# Side-chain replacements in an antibody against a cupin domain

The surface this antibody covers, on a cupin type-2 domain-containing protein, consists of β-strands, their adjoining loops and a short helical segment. It is rich in aspartate and glutamate, with lysines, glutamines and a few hydrophobic side chains among them.

Target sequence: MSGLIRKSLDSPEETRPFEDDMGKLELVNVTSGAVGRATFQPGWQWSKHVKPIAKTDSCQAAHMGYVISGRMKIVMDDGQDMEFGPGDLMICPPGHDAWILGDEPCVVIDWTGVADYAKR

Starting antibody Fv: VH: QVQLVQSGAEVKKPGSSVKVSCKASGGDFDMTLVSWVRQAPGQGLEYLGEVIVPRGKKNYNKKFKGRVTITADKSTSTAYMELSSLRSEDTAVYYCARGDRLGYGTDVSGYYWGQGTMVTVSS VL: DVVMTQSPLSLPVTLGQPASISCRSSQSLLNEGGDNNLNWFQQRPGQSPRRLIYKASNRDSGVPDRFSGSGSGTDFTLKISRVEAEDVGVYYCMQRGSAPKTFGQGTKLEIK

Computed backbone of the complex, before any changes:
Amino acid sequence: MSGLIRKSLDSPEETRPFEDDMGKLELVNVTSGAVGRATFQPGWQWSKHVKPIAKTDSCQAAHMGYVISGRMKIVMDDGQDMEFGPGDLMICPPGHDAWILGDEPCVVIDWTGVADYAKR
Amino acid sequence: QVQLVQSGAEVKKPGSSVKVSCKASGGDFDMTLVSWVRQAPGQGLEYLGEVIVPRGKKNYNKKFKGRVTITADKSTSTAYMELSSLRSEDTAVYYCARGDRLGYGTDVSGYYWGQGTMVTVSS
Amino acid sequence: DVVMTQSPLSLPVTLGQPASISCRSSQSLLNEGGDNNLNWFQQRPGQSPRRLIYKASNRDSGVPDRFSGSGSGTDFTLKISRVEAEDVGVYYCMQRGSAPKTFGQGTKLEIK
């Protein structure tokens, strides 16, 4: 057997819940680092449901992610904003807040910012 | 339906300060930002600054650096703008404005406007 | 600061005729998500401003479809297909692509 590896986010190595049952981050570790699937419930906001865990004024993680489903708005500390929906790649620098748009969960794969995200 | 109701008109002397309030009703005050814009008589619109309400993060137009302070009180759904060291050229109508957080395609700035507060600075 | 230049500054229009207002920015307002950070506002006499258009071309709820916005990058246009009496007022473009947010000088629309 040469080189092929399979891991499933349906059988995650670690699961990190957000506050108030507003979602979770499911993680697997690969050679390039941790890969996560974040599920954000409607009504989720980073500053309400992750900030109590992270204990910073804004999210300081840099993200590279892919939106599988749902929609999210990200607002940077300088007041710039952007919406992200299914099929979008997200490049999100440090210093932001975010929340879910609409009544559907938002599901995102994230390759970059998950090592310490929502880690208690 | 979001409504923004501002405090009443003020007459001030040069060198003093004014604090204008902007009370929001309806919507989710805590999930957006509030901007302040002024308009001198017969003139155009001028941006002063904003507060990003959930975290209290403030961004100011540096033309007013050191003279403007913008705050928000989540418990009363009220934003404030204080302008110090008033000059006669600060005579203007002062507006608060707020975006709509909810819904697809919404912009977080400038959607709802208060009725305006006339501030007159006379020597 | 990003300078916003409107033309014309005064726009007399015959009732029922089209109107067009130009707005040019001193730098591109197109962001990396493909949105133009340019909004249009209407201020009727004696009233607070009202947003008409966000992200250059998106009409706000309750804004009549005779209003349309177009353009990208540095050049933007607000059009009114058939001017009505209630359209009298001053129209402003505003950029939010770069701090601080800045407005154009305004275009005063009047019925002649």
């Amino acid at each position: 057997m040469s080189g092929l590896i399979r891991k499933s986010l349906d059988s995650p190595e670690e699961t990190r819940p957000f506050e108030d049952d507003m979602g979770k981050l499911e993680l697997v570790n690969v050679t390039s680092g941790a890969v996560g699937r974040a599920t954000f419930q409607p009504g989720w906001q980073w500053s309400k449901h992750v900030k109590p865990i992270a204990k910073t004024d804004s999210c300081q993680a840099a993200h590279m992610g892919y939106v599988i489903s749902g929609r999210m708005k990200i607002v940077m500390d300088d007041g710039q904003d952007m919406e992200f929906g299914p099929g979008d790649l997200m490049i999100c620098p440090p210093g932001h807040d975010a929340w879910i748009l609409g009544d559907e969960p938002c599901v995102v794969i994230d390759w970059t910012g998950v090592a310490d995200y929502a880690k208690r | 339906q979001v409504q923004l109701v501002q405090s009443g008109a003020e007459v001030k002397k040069p060198g003093s300060s004014v604090k204008v309030s902007c009370k929001a009703s309806g919507g989710d005050f805590d999930m957006t930002l509030v901007s302040w814009v002024r308009q001198a008589p017969g003139q155009g619109l001028e941006y002063l600054g904003e507060v990003i309400v959930p975290r209290g993060k403030k961004n100011y137009n540096k033309k007013f650096k050191g003279r403007v302070t913008i705050t928000a009180d989540k418990s009363t759904s009220t934003a404030y703008m204080e302008l110090s060291s008033l000059r006669s050229e600060d005579t203007a109508v002062y507006y608060c404005a707020r975006g709509d957080r909810l819904g697809y395609g919404t912009d977080v700035s400038g959607y709802y406007w208060g009725q305006g507060t006339m501030v007159t600075v006379s020597s | 600061d990003v300078v916003m230049t409107q033309s014309p500054l005064s726009l007399p229009v015959t009732l029922g005729q089209p109107a067009s207002i130009s707005c040019r920015s001193s730098q591109s307002l197109l962001n990396e998500g493909g949105d133009n950070n340019l909004n249009w506002f209407q201020q009727r006499p004696g009233q607070s401003p009202r947003r008409l258009i966000y992200k250059a071309s998106n009409r706000d709820s309750g804004v009549p479809d005779r209003f349309s916005g177009s353009g990208s990058g540095t050049d933007f246009t607000l059009k009114i297909s058939r001017v009505e009496a209630e359209d009298v007022g001053v129209y402003y473009c505003m950029q939010r692509g770069s701090a601080p947010k800045t407005f154009g000088q305004g275009t005063k629309l009047e019925i002649k």

Antibody residues carry the prefix H: (heavy chain) or L: (light chain), and target residues have none. Numbering is sequential along each chain. All structures and outcomes described here are computed predictions that no experiment has verified. Each mutant is built on and compared with the current lead, initially the starting antibody.

## H:V108Y

H:Val108, in CDR-H3, has no lasting contact with the target. Binding after H:V108Y is predicted to be about the same, so valine stays. The tyrosine only grazes Lys73 and Asp81, apparently gaining little from its size, while H:Asp30 loses a salt bridge to Lys48.

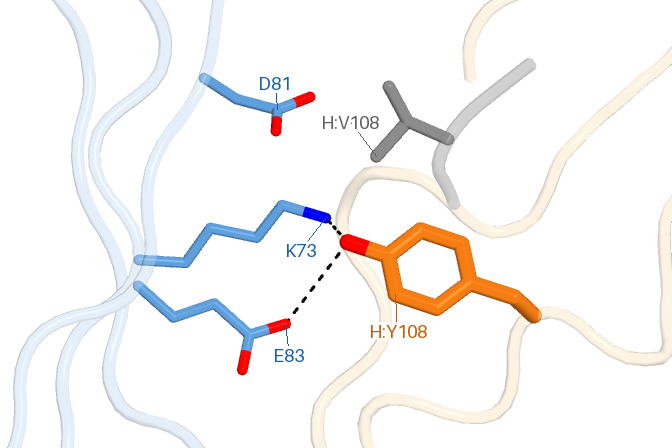
H:V108Y near Lys73, Asp81 and Glu83, with the old side chain overlaid in gray, the new one in orange and target residues in blue. In every panel, a dashed line is a polar contact in that particular model; a bond that most other predictions lack is treated as absent in the text.

## H:K57N + H:G103W + L:N37L

H:Lys57 in CDR-H2 rests against Asp77, H:Gly103 in CDR-H3 brushes Glu83 and Leu101, and L:Asn37 in CDR-L1 hydrogen-bonds to Gln80. It would seem that these replacements leave predicted affinity lower, and none is kept. The model cannot place this mutant reliably. Lost polar interactions or the bulk of tryptophan could be responsible, but their effects cannot be separated.

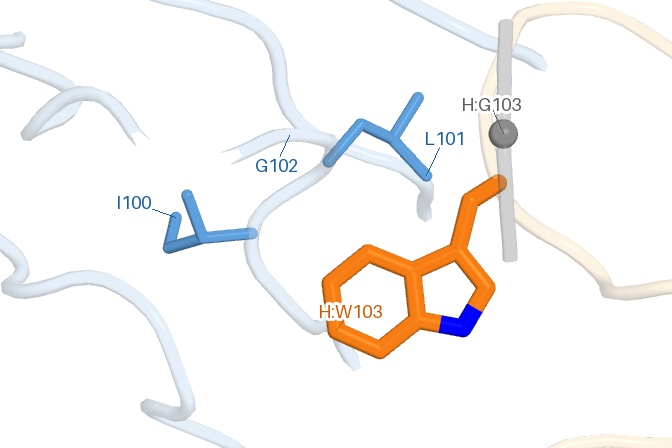
H:G103W with target residues Ile100, Leu101 and Gly102.

## H:G105E

H:Gly105 in CDR-H3 makes a backbone hydrogen bond to Glu83. H:G105E is predicted to be roughly affinity-neutral and is set aside. The glutamate finds no stable partner, and the H:Asp30 salt bridge is lost. An unfavorable approach of H:Asp107 to Asp81 also disappears, which may offset the losses.

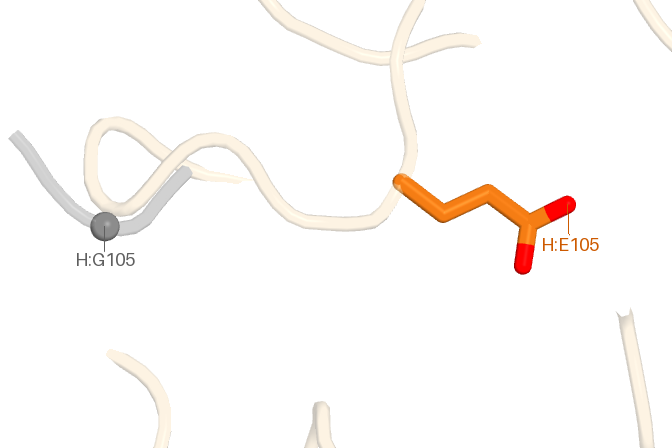
H:G105E, with the old binder laid onto the new pose.

## H:Y104P

H:Tyr104 in CDR-H3 lies against Leu101. Should H:Y104P be adopted, the target is expected to be held more tightly, and this mutant becomes the current lead. Proline only skims Glu83; elsewhere H:Arg55 gains contact with Asp57 and H:Asp30 loses its salt bridge. Because proline restricts the backbone, the benefit may come from loop shape more than from direct contact.

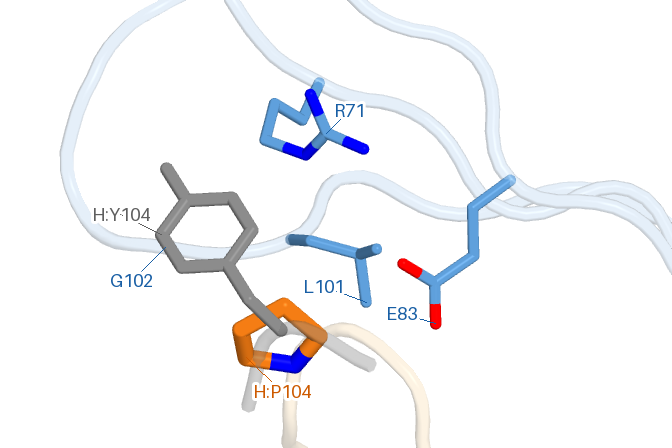
H:Y104P with target residues Arg71, Glu83, Leu101 and Gly102.

## H:G105H

In the proline-containing lead, H:Gly105 no longer has a persistent target contact. What H:G105H does to modelled binding is essentially nothing, and glycine remains. The imidazole reaches Glu83, but probably too lightly to matter.

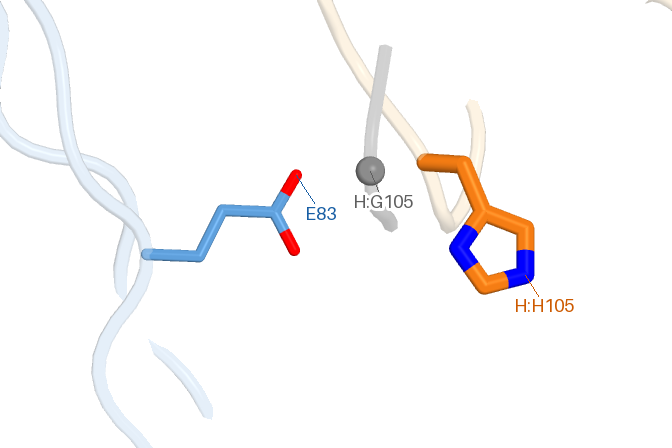
H:G105H beside target residue Glu83.

## L:K55L

L:Lys55 in CDR-L2 lies just within reach of Asp81. One would expect L:K55L to bind the target more weakly than the current lead, so lysine is retained. Leucine makes no lasting contact, and both the L:Asn37 hydrogen bond to Gln80 and the H:Arg55 contact with Asp57 disappear. A positive charge near this acidic strand plausibly helps even without a close salt bridge.

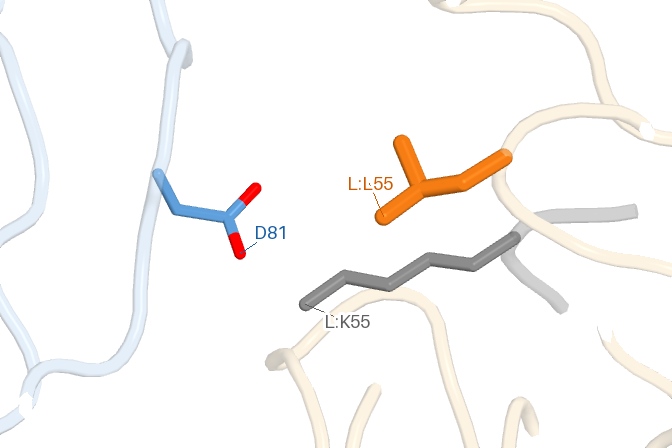
L:K55L beside target residue Asp81.

## L:G97F

L:Gly97 in CDR-L3 makes glancing contact with Gln80. Computed binding after L:G97F is about the same, and the lead is unchanged. Phenylalanine likewise only brushes Gln80, suggesting that the ring finds nowhere to bury itself. The L:Asn37 hydrogen bond is lost here too, so its loss alone is unlikely to explain the preceding result.

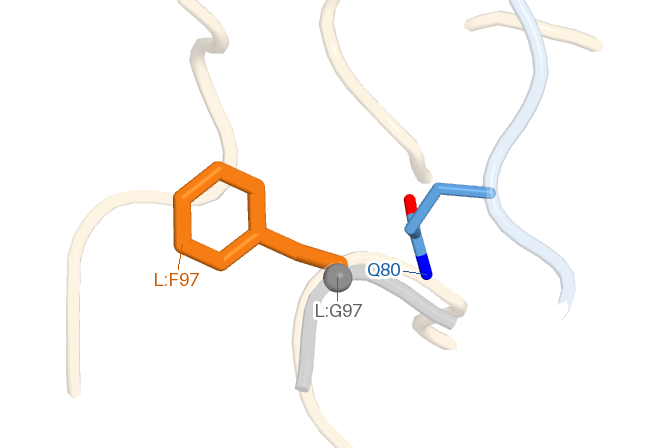
L:G97F beside target residue Gln80.

## L:N31I

L:Asn31 in CDR-L1 lightly touches Asp81 and Met82. It would seem that L:N31I leaves predicted affinity far lower, and asparagine stays. No dependable binding geometry emerges, and the faint original contacts do not explain so large an effect. Asparagine may support the loop's conformation in a way that nonpolar, β-branched isoleucine cannot.

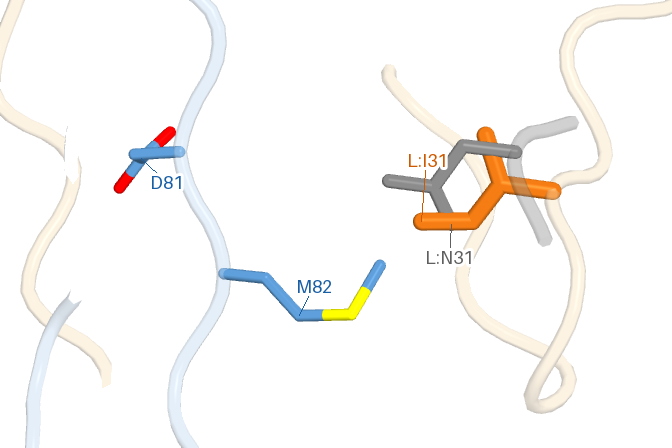
L:N31I with target residues Asp81 and Met82.

## H:G105Q

H:Gly105 still lacks a regular partner on the target. The prediction for H:G105Q is approximately affinity-neutral, and it is not carried forward. Glutamine also fails to engage the target. Together with glutamate and histidine, it suggests that this position accommodates polar side chains without making use of them.

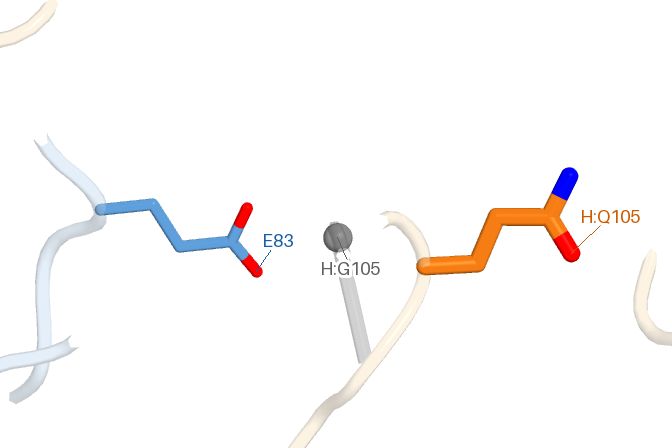
H:G105Q with target residue Glu83.

## H:R101L

H:Arg101 in CDR-H3 lies against Trp99 and forms a backbone hydrogen bond to it. With H:R101L adopted, the target is predicted to be held more tightly, making this the current lead. Leucine preserves both interactions, while H:Leu102 settles against Trp99 and H:Val108 against Asp81. The H:Asp28 salt bridge to Lys48 and the H:Arg55 contact with Asp57 are lost. A compact hydrophobic side chain probably suits the indole ring and lets the surrounding loop fit more closely.

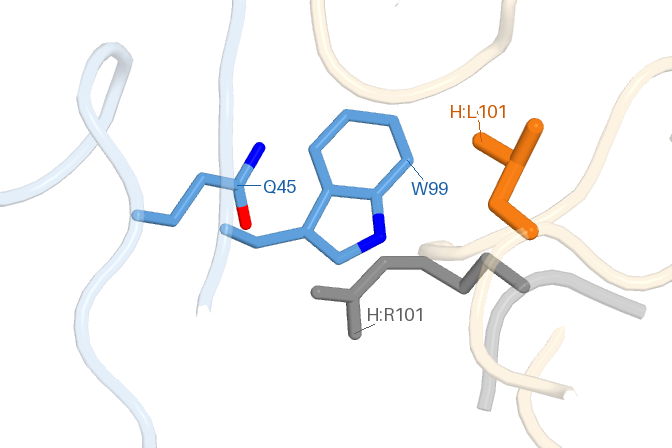
H:R101L with target residues Gln45 and Trp99.

## H:G103V

H:Gly103 now makes a backbone hydrogen bond to Lys73. The effect of H:G103V on modelled binding is to improve it, and the replacement joins the lead. Valine gives up that bond and merely grazes Glu83; H:Val108 gains contact with Lys73, while H:Arg55 loses a salt bridge to Asp97. These exchanges do not clearly explain the gain. Valine may stiffen the loop without the bulk of the tryptophan tried earlier in combination.

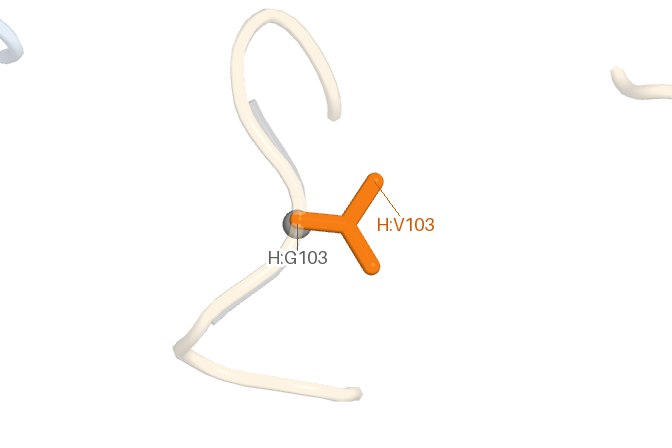
Close-up of the H:G103V replacement.

## L:R96W

L:Arg96 in CDR-L3 forms a salt bridge with Asp81, a hydrogen bond to the backbone of Gly79 and a backbone hydrogen bond to Gln80. One would expect L:R96W to bind far more weakly than the current lead, and arginine is kept. The mutant has no reliably predicted placement. Tryptophan lacks the charge and the spread of hydrogen-bond donors that appear to fit arginine to this strand.

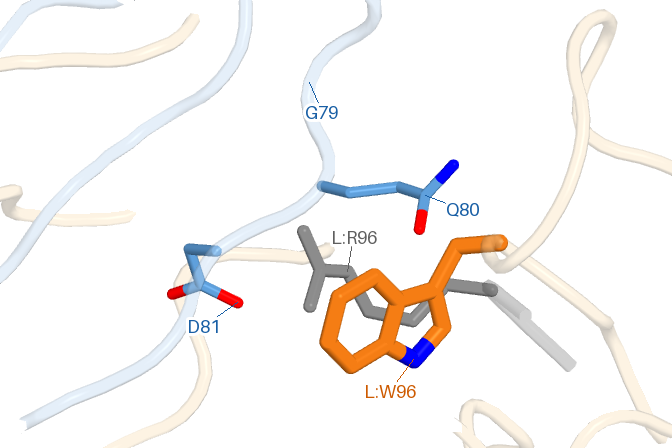
L:R96W with target residues Gly79, Gln80 and Asp81.

## H:N59H + L:G33W + L:R96H

H:Asn59 in CDR-H2 skims Asp77, Asp78 and Gly79, L:Gly33 in CDR-L1 brushes Met82, and L:Arg96 holds the polar network just described. This combination would seem to leave computed affinity far lower, and it is dropped. The model settles on no trustworthy arrangement. Losing arginine is a plausible cause, since histidine is shorter and mostly neutral, but either of the other replacements could contribute.

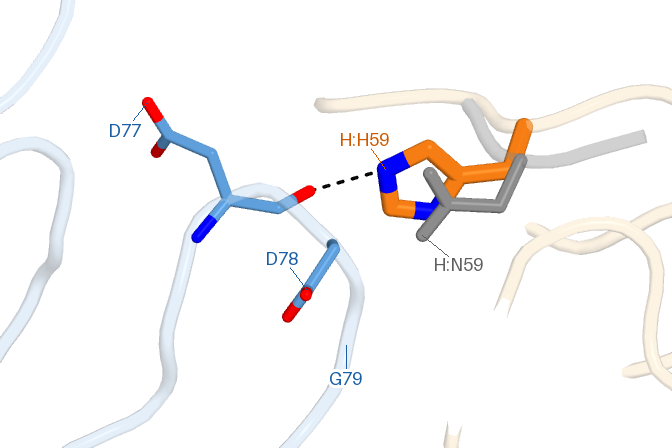
H:N59H with target residues Asp77, Asp78 and Gly79.

## L:G97R

L:Gly97 remains in marginal contact with Gln80. L:G97R is classed by prediction as about affinity-neutral, so glycine stays. The new residue makes a backbone hydrogen bond to Gln80 but no salt bridge. As with phenylalanine, the added side chain seems to find little to do.

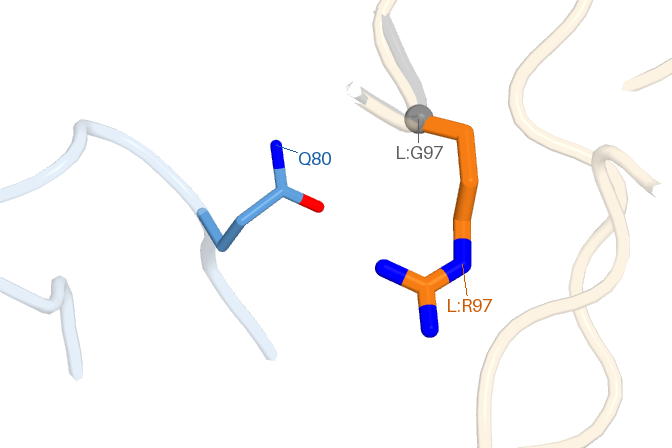
L:G97R beside target residue Gln80.

## H:R55T + H:L102G + L:S98G

H:Arg55 in CDR-H2 now contacts Ser47, Ser58 and Asp97, forms salt bridges with Asp57 and Asp77, and hydrogen-bonds to the Asp57 backbone. H:Leu102 in CDR-H3 lightly touches Trp99, Ile100 and Leu101, and L:Ser98 in CDR-L3 grazes Gln80. Should these replacements be adopted, the target is expected to be held more tightly, and all three enter the lead.

Threonine sits against Asp57, Ser58 and Asp97, while neither glycine keeps a stable contact. H:Asp28 regains its salt bridge to Lys48, H:Asp30 makes a backbone hydrogen bond to Gln45, and H:Ile52 meets Asp77. Contacts of H:Met31 with Gln45 and H:Val108 with Lys73 are lost. Smaller residues may let the heavy-chain loops reseat, although no single replacement can be credited.

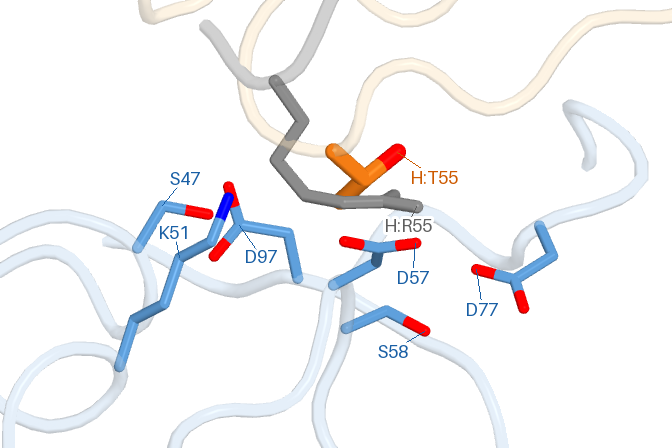
H:R55T with target residues Ser47, Lys51, Asp57, Ser58, Asp77 and Asp97.

## H:V108N

H:Val108 rests against Asp81 in the current lead. Predicted binding is essentially unaffected by H:V108N, and valine is retained. Asparagine loses the contact, so, as the tyrosine mutant also suggests, this side chain probably contributes little.

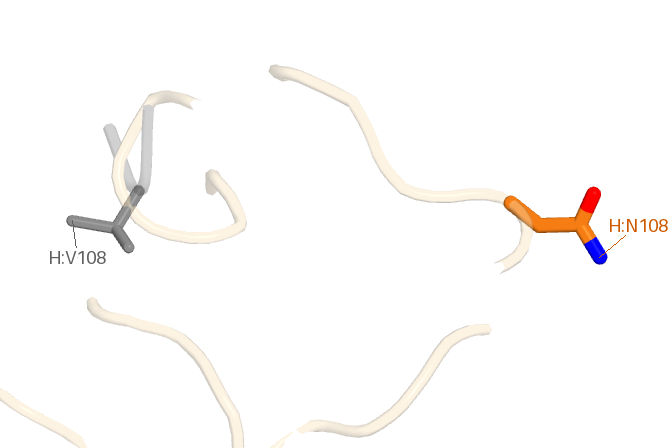
H:V108N, with the old binder laid onto the new pose.

## The resulting design

The best design of the series carries H:R55T + H:R101L + H:L102G + H:G103V + H:Y104P + L:S98G. It is predicted to bind far better than the starting antibody, and its interface is modelled with confidence.

Final sequence: VH: QVQLVQSGAEVKKPGSSVKVSCKASGGDFDMTLVSWVRQAPGQGLEYLGEVIVPTGKKNYNKKFKGRVTITADKSTSTAYMELSSLRSEDTAVYYCARGDLGVPGTDVSGYYWGQGTMVTVSS VL: DVVMTQSPLSLPVTLGQPASISCRSSQSLLNEGGDNNLNWFQQRPGQSPRRLIYKASNRDSGVPDRFSGSGSGTDFTLKISRVEAEDVGVYYCMQRGGAPKTFGQGTKLEIK

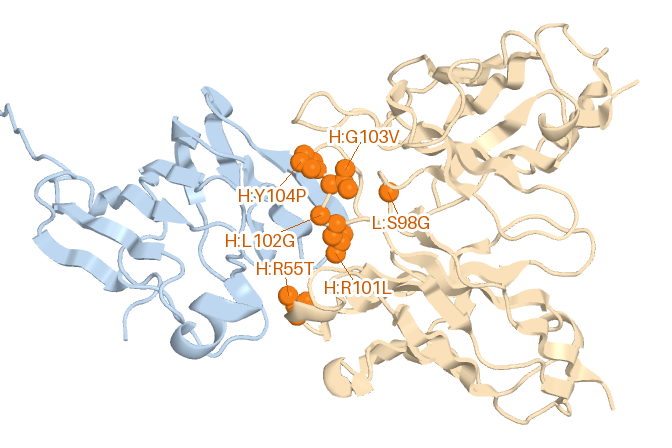
The whole final complex, with the target in pale blue, the binder in pale orange and side chains that differ from the start as orange spheres.

## What this target wants from a binder

Along Gly79 to Asp81, the predictions favor polar and positive light-chain residues: arginine at L:96 for its salt bridge and hydrogen bonding, lysine at L:55 and asparagine at L:31. Hydrophobic replacements at these positions are best avoided, even where the original contact looks slight. L:Asn37 adds a hydrogen bond to Gln80 that appears less critical.

In CDR-H3, the predictions favor leucine at H:101 against Trp99, and conformationally restricted residues at H:103 and H:104, where the proline finally lies against Leu101. Backbone hydrogen bonds link H:Leu101 to Trp99, H:Gly105 to Glu83 and H:Thr106 to Lys73.

The other heavy-chain loops complete the modelled interface. H:Asp28 pairs with Lys48, H:Met31 meets Trp99, and H:Ile52, H:Lys57 and H:Asn59 gather around Asp77. Threonine at H:55 is favored in company with glycines at H:102 and L:98, so an acidic surface does not call for arginine everywhere. The replacements tried at H:105, H:108 and L:97 offer no predicted advantage, and adding bulk or charge there is unlikely to help.